Substitutions in a minibinder against peptidyl-tRNA hydrolase

The target was peptidyl-tRNA hydrolase from Rhodoblastus sphagnicola.

Target sequence: MRLEVGRRCAGGSVAGKSGRTGIALRRLENQGYIARMKQVLLVNSALALPPGKMAAQVAHASIAAFLVATNANRQKWLDVGMPKIVLDGQNEAQLDMMLRRAREADIPAYLVRDAGRTVVAAGTVTCLGLGPAPIREIDALTGALVLLK

Starting binder sequence: MDDDDDLKEALIRIFIALVEAFSGDSSKNEALIREFLEKVDGKDAEATADIMFEFFEELDDRRNS

Predicted structure:
């Protein structure tokens, strides 16, 4: 999870080598199943939780989703540096819908609910963890739903 | 991930990454990580995960107090 991994995420280089770009993409695709894993964490932004409380909910979702993922996906995700993406999940209804769709697609998911202390009503949905799982499978869920909302 | 030691190591890596991602206060992060590592010393992966969940619940409460 060092800076070296982050360098590959910024594809902003000016294209002077069109043929070389095509070759690099094919090499990444050939290793894609191992190198293209992620975890997505959807936040109930409607709650407007303070940043520290939100971070704790995201942390809980990340660990709990990891624990329900397959051993193969866990290992692949660890091998590529545990990429995590936090997205705006909007509200509880959207998180509930996403959980249902993840289950229908057999994607490991964990829904975090607040314990009902002094902050919000008991059982309030705060965050949904998805994966780790192949990027292609997660994008089929989150890409389409996020764009449609 | 069949080996308990491998799973525990993975959980510790995840814990550290999350703590560091959510706070830039390196002194507080080091103290939290040290406390966590002391709590999980000698524990198996299952106990380590249980301690992680308790830790995040306590951290959430402390930040809202």
């Amino acid at each position: 999870m060092r800076l070296e991994v982050g360098r590959r995420c910024a594809g902003g280089s000016v294209a002077g080598k069109s043929g070389r770009t095509g070759i690099a993409l094919r090499r990444l695709e050939n290793q894609g199943y191992i190198a293209r894993m992620k975890q997505v964490l959807l936040v109930n932004s409607a709650l407007a939780l303070p940043p520290g409380k939100m971070a704790a909910q995201v942390a809980h979702a990340s660990i709990a989703a990891f624990l329900v993922a397959t051993n193969a996906n866990r290992q692949k995700w660890l091998d590529v540096g545990m990429p995590k993406i936090v997205l705006d999940g909007q509200n509880e209804a959207q998180l509930d819908m996403m959980l249902r769709r993840a289950r229908e697609a057999d994607i490991p998911a964990y829904l975090v609910r607040d314990a009902g202390r002094t902050v919000v009503a008991a059982g309030t949905v705060t965050c949904l963890g998805l994966g780790p799982a192949p990027i292609r499978e997660i994008d089929a869920l989150t890409g389409a739903l996020v764009l449609l909302k | 991930m069949d080996d308990d030691d491998d799973l525990k190591e993975a959980l510790i890596r995840i814990f550290i990454a999350l703590v560091e991602a959510f706070s830039g206060d390196s002194s507080k992060n080091e103290a939290l990580i040290r406390e966590f590592l002391e709590k999980v010393d000698g524990k198996d992966a299952e106990a380590t995960a249980d301690i992680m969940f308790e830790f995040f619940e306590e951290l959430d409460d402390r930040r809202n107090s």

Every structure and every effect on binding described here came from computation, not from experiment.

The first trial combined L7I and I14V in the binder's first helix and was predicted to be very harmful. L7 had rested against target F66, and I14 against target F66 and W77, but the variant could not be placed reliably. Both substitutions kept the side chains hydrophobic, so shape and reach may have mattered, though their effects could not be separated. The starting design remained the incumbent, the design to beat.

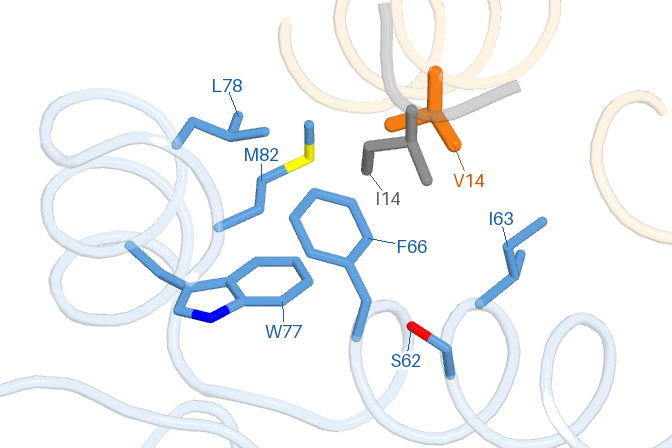
Binder I14V near target F66, W77 and L78, with the old side chain in gray, the new one in orange and target residues in blue. These views use one predicted model apiece and draw its polar contacts as dashes; the text follows the consensus of the predictions, so the two can differ.

L11A, also in the first helix, was computed to be strongly unfavorable. The leucine had leaned on target F66, and without it the binder's position became uncertain. Alanine was probably too short to cover that aromatic ring.

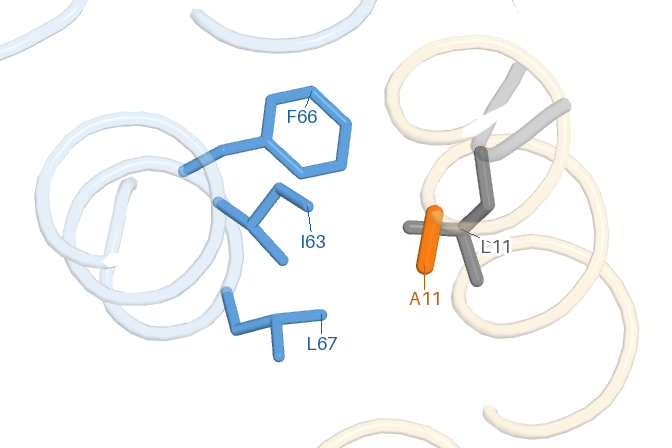
Binder L11A beside target I63, F66 and L67.

In the same helix, R13A was predicted to be very harmful. R13 had lain against target M82, and the variant gave no dependable model of the complex. Although arginine is charged, its long carbon stem can cover a hydrophobic neighbor, a role alanine could hardly fill.

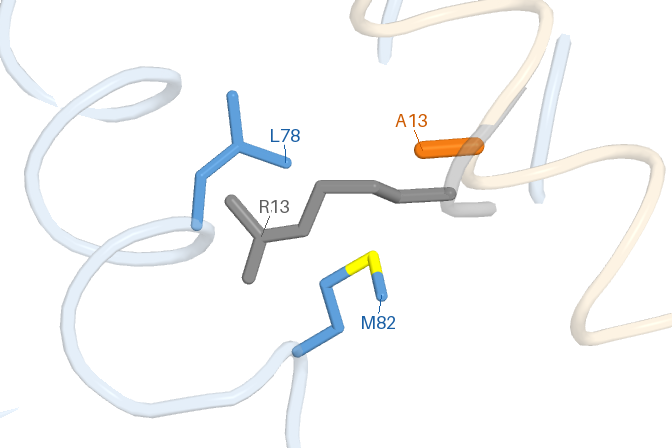
Binder R13A next to target L78 and M82.

For R13Q, the computed effect was strongly unfavorable. Glutamine offered more length than alanine and could form hydrogen bonds, yet no credible binding arrangement emerged. Arginine's full reach toward target M82, its charge, or both seemed to be needed.

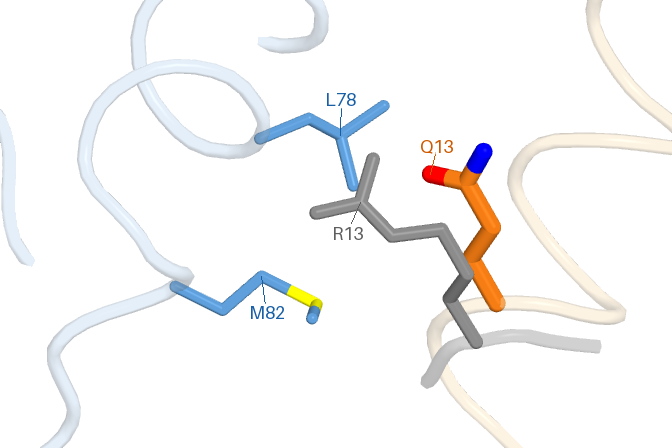
Binder R13Q with target L78 and M82.

M52L with F53V, in the binder's third helix, was predicted to be harmful. M52 had touched target I63, while F53 had spread across target H60, I63, A64 and L67. The variant's placement was unreliable. Valine would cover less surface than a phenyl ring, but the leucine could also have contributed, and neither was kept.

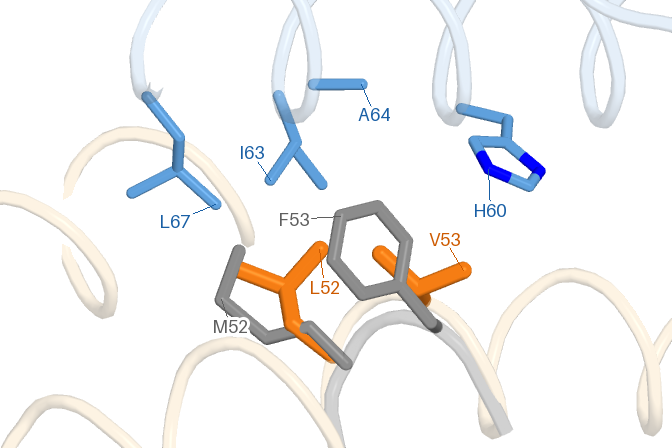
Binder F53V and M52L near target H60, I63, A64 and L67, with the two designs superimposed.

The pairing of L7N and L11Y was computed to be highly unfavorable. Both leucines had contacted target F66, and their replacement left the complex poorly defined. A polar amide and a bulky phenol plausibly made poor substitutes on this hydrophobic surface, although the trial isolated neither.

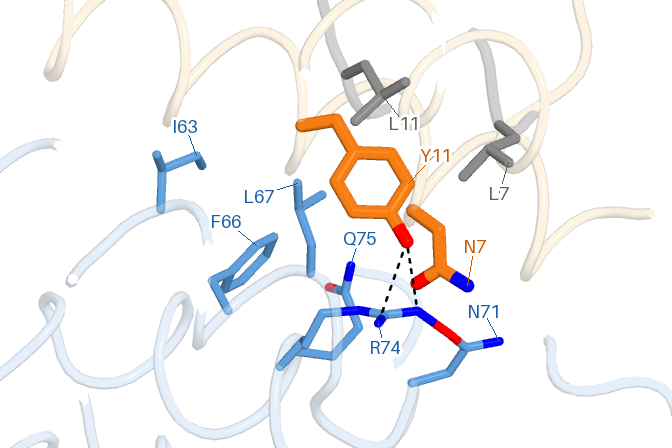
Binder L7N and L11Y near target I63, F66 and L67.

Together, F53Y and E57D in the third helix were predicted to be helpful. Y53 kept the contacts with target H60 and I63, gave up those with A64 and L67, and hydrogen-bonded to H60 through its own backbone. Where E57 had found no lasting partner, the shorter D57 also formed a hydrogen bond to target H60. Better polar pairing with the histidine may have explained the gain, but neither substitution could claim it alone. Both were carried into the new incumbent.

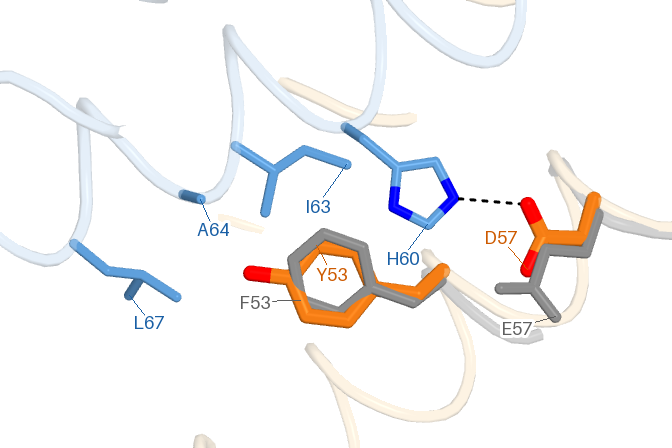
Binder F53Y and E57D near target H60, I63, A64 and L67, with the two designs superimposed.

D6A, near the start of the first helix, was computed to be strongly unfavorable. Neither aspartate nor alanine made a persistent contact with the target, although the binder shifted position. The contacts did not explain this result.

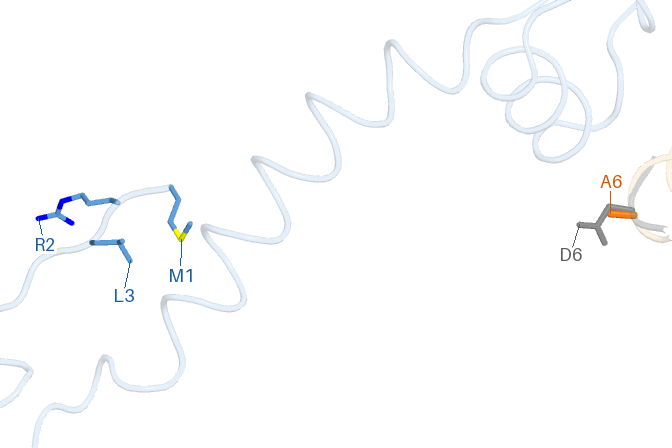
Binder D6A with target M1, R2 and L3.

The substitution D57F was predicted to be harmful. It removed the hydrogen bond to target H60, the phenyl ring found no stable contact in exchange, and the binder moved. This suggested that the aspartate's polar interaction was worth more here than added hydrophobic bulk.

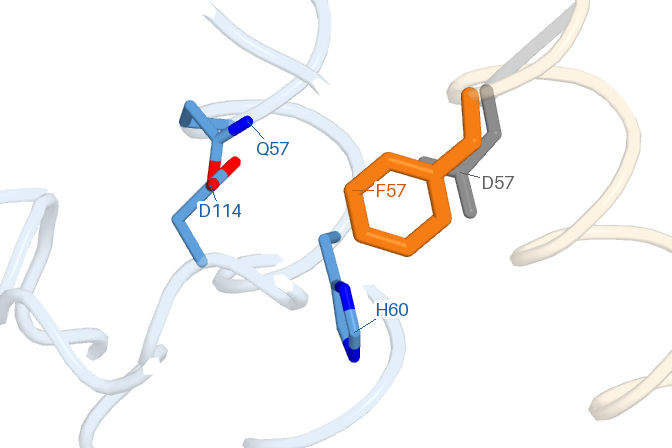
Binder D57F near target Q57, H60 and D114.

Combining A21G in the first helix with F56I in the third was computed to be very unfavorable. Position 21 had no regular target contact before or after, and I56 touched target A56, A59 and I63 just as F56 had. The contacts therefore offered no clear cause. Glycine may have loosened its helix, or isoleucine may have filled the space less well than the ring.

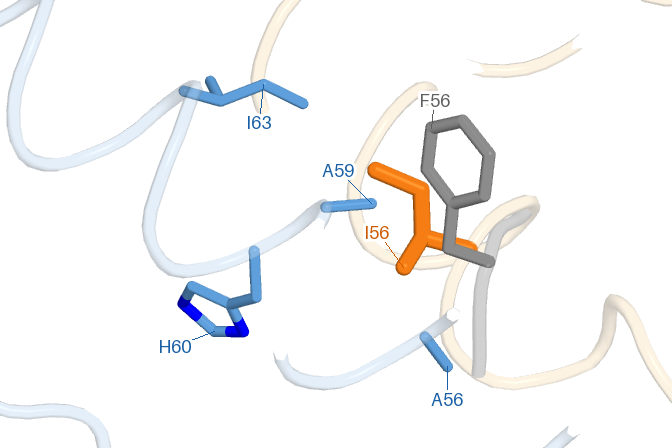
Binder F56I against target A56, A59, H60 and I63.

L11Y with A21M was predicted to do great harm. In the incumbent, L11 lay against target F66 and L67, while A21 made no sustained contact. The variant could not be positioned with any certainty. Both variants containing Y11 had now fared badly, which hinted at crowding, but each carried another substitution.

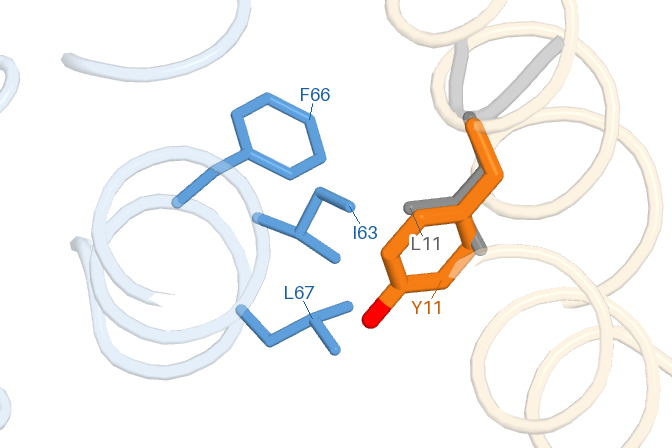
Binder L11Y near target I63, F66 and L67, with the two designs superimposed.

In the first helix, L18I was computed to be strongly unfavorable. Leucine had reached target A59, S62, I63 and K84, whereas isoleucine met only A59 and I63. Binder F22 also lost its contact with target A59. The two side chains are isomers, but isoleucine branches closer to the backbone, and that shape apparently fitted this recess less well.

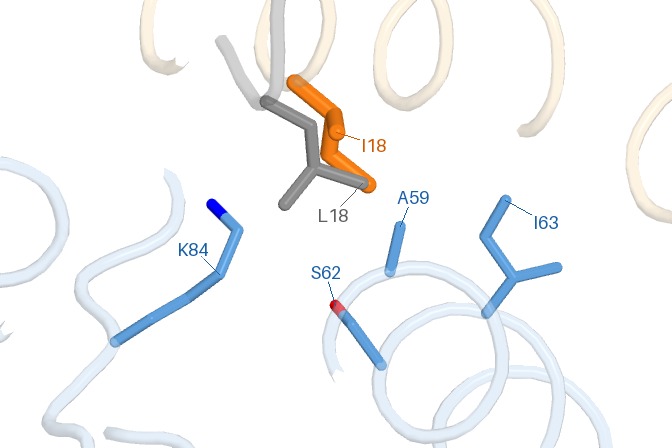
Binder L18I among target A59, S62, I63 and K84.

D60G, in the third helix, was predicted to be helpful. D60 had formed a salt bridge with target K53, while glycine merely grazed target G52, K53 and A56. The binder shifted, however, so that its D61 took over the salt bridge, its D57 met target R117, and its R63 touched target G52. Removing the side chain probably let the helix settle into a better position. G60 joined the incumbent.

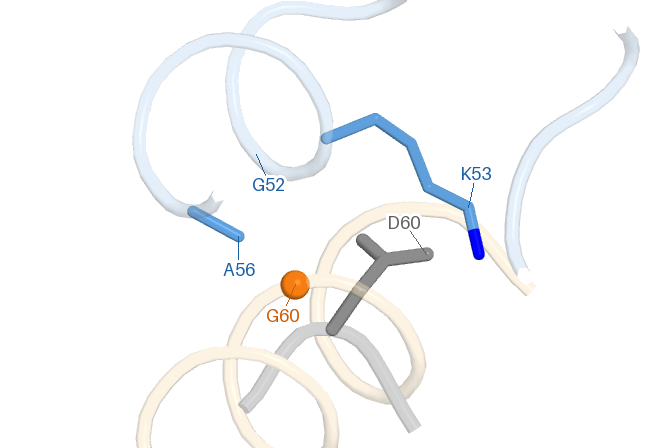
Binder D60G beside target G52, K53 and A56.

For L7R, the prediction was severely harmful. L7 had covered target F66 and L67, and the arginine variant had no trustworthy placement. A charged group likely suited this nonpolar patch poorly, and the target's nearby R74 may have repelled it.

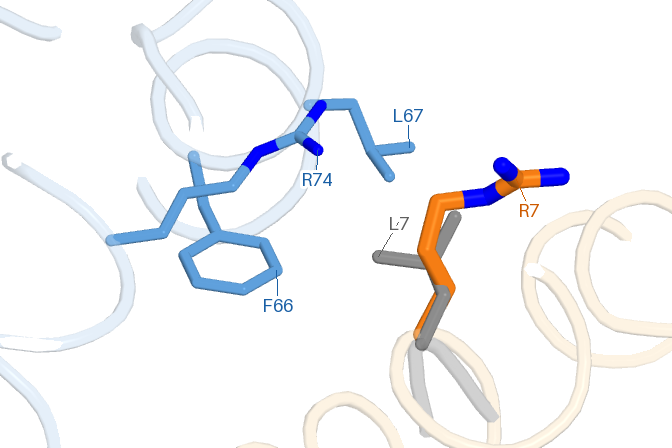
Binder L7R near target F66, L67 and R74, with the two designs superimposed.

R13Y was computed to be highly unfavorable. In this incumbent, R13 lay along target L78 and M82 and hydrogen-bonded to the L78 backbone. With tyrosine, the binding arrangement was unresolved. Since alanine and glutamine had also fared badly, the position seemed to need arginine's combination of a long, flexible stem and a charged, hydrogen-donating tip.

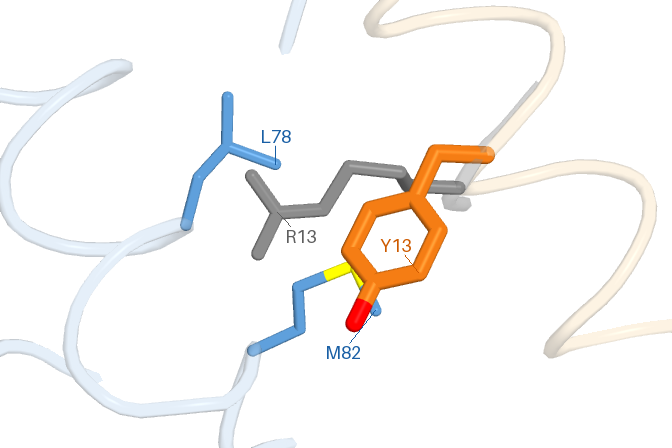
Binder R13Y alongside target L78 and M82.

Made together in the third helix, F56M and N64S were predicted to be harmful. M56 retained target A59 but lost the contacts F56 had made with target A56 and I63. N64 had touched target P50 and K53, and S64 let go of P50 while hydrogen-bonding to the K53 backbone. Binder R63 also lost target G52. The new bond apparently did not repay the reduced packing, though the cost could not be assigned to either substitution.

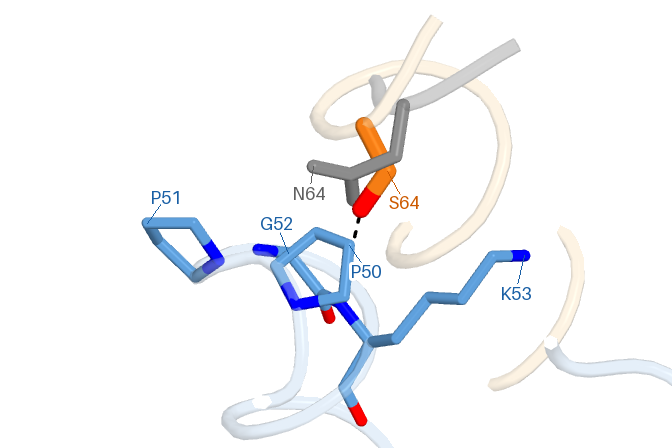
Binder N64S near target P50, P51, G52 and K53.

R63H, late in the third helix, was predicted to be harmless but no real improvement. Histidine touched target G52 as arginine had, suggesting that this contact did not depend on arginine's length or charge. The incumbent kept R63.

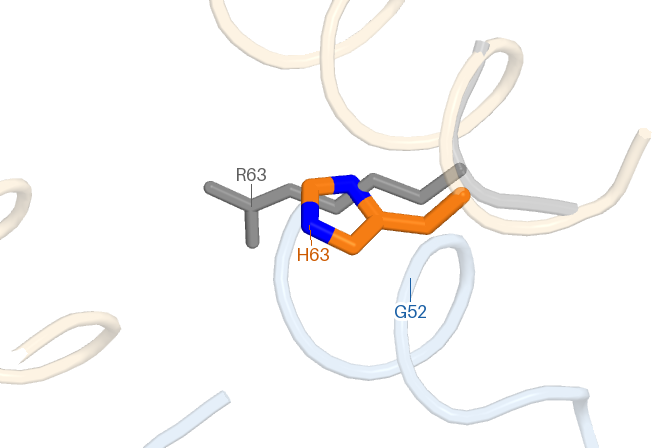
Binder R63H next to target G52.

At the neighboring position, N64D was computed to be strongly favorable. Asparagine had rested against target P50 and K53. Aspartate touched P50 and G52 and formed hydrogen bonds to the backbone of G52 and K53. These residues lie at the start of a target helix, where exposed backbone NH groups and a partial positive charge suit a carboxylate, which probably explained the gain. It came despite the loss of binder F22's contact with target A59, binder D57's packing against target R117, and binder D61's salt bridge to target K53. D64 was carried forward.

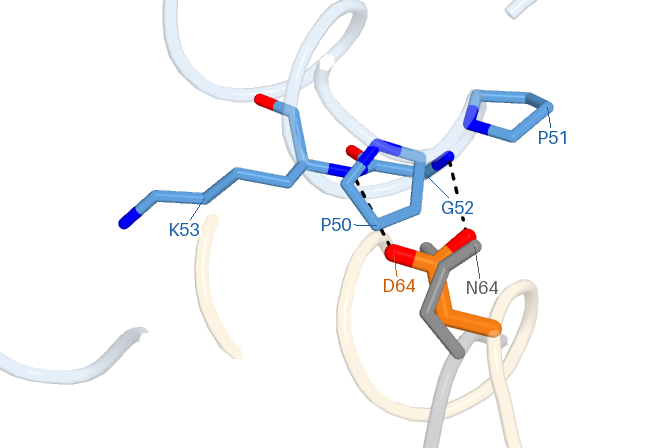
Binder N64D with target P50, P51, G52 and K53.

I14L, in the first helix, was computed to be roughly neutral. Leucine kept isoleucine's contacts with target F66 and W77 and added I63 and M82. Meanwhile, binder L7 lost target F66 and binder A10 lost target L78, so gains and losses may have canceled. The incumbent retained I14.

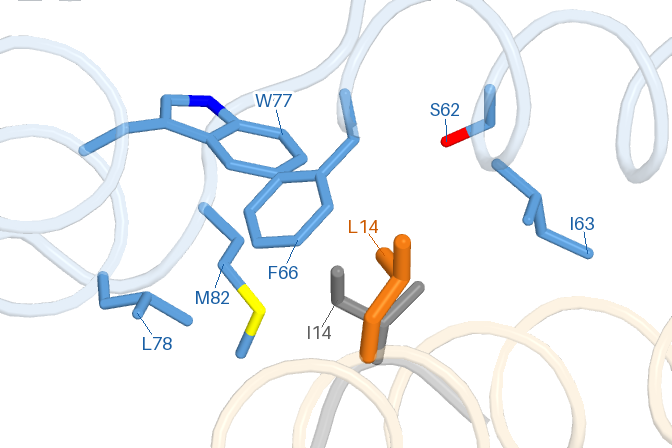
Binder I14L among target I63, F66, W77 and M82.

The best design overall carried F53Y, E57D, D60G and N64D. It was predicted to be far more favorable than the starting binder, and its interface was modelled with confidence.

Final binder sequence: MDDDDDLKEALIRIFIALVEAFSGDSSKNEALIREFLEKVDGKDAEATADIMYEFFDELGDRRDS

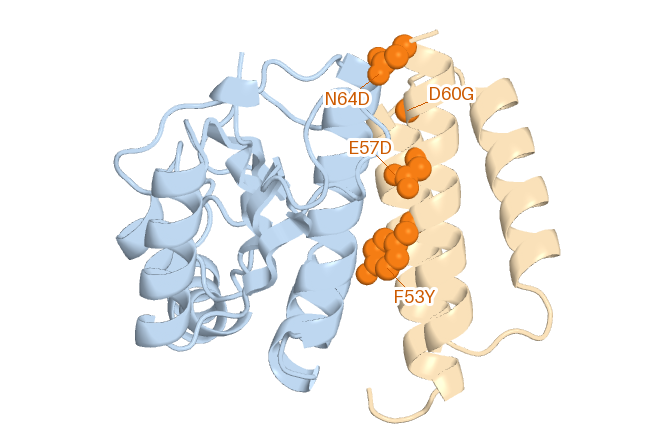
The whole final complex, with the target in pale blue, the binder in pale orange and the side chains that differ from the start as orange spheres.

The predictions favored a closely fitted hydrophobic face on the binder's first helix. Leucines at 7 and 11 covered target F66 and L67, isoleucine or leucine at 14 met target F66 and W77, and leucine at 18 fitted among target A59, S62, I63 and K84. Arginine was preferred at 13, where it hydrogen-bonded to the backbone of target L78. On the third helix, M52, Y53 and F56 gathered around target I63, although the preference for these side chains rested on paired substitutions.

Beside that core, the predictions favored short acidic side chains with well-placed partners. Binder D57 bonded to target H60 and, in the final model, formed a salt bridge with target R117, while binder D64 capped the target helix at G52 and K53. Glycine was preferred to aspartate at binder position 60, even at the cost of its salt bridge, and position 63 accepted arginine or histidine. The changes to avoid were a positive charge at 7, truncation at 11, alanine, glutamine or tyrosine at 13, isoleucine at 18, and phenylalanine at 57. Binder D6 was also better retained than changed to alanine, even though it had no steady contact with the target.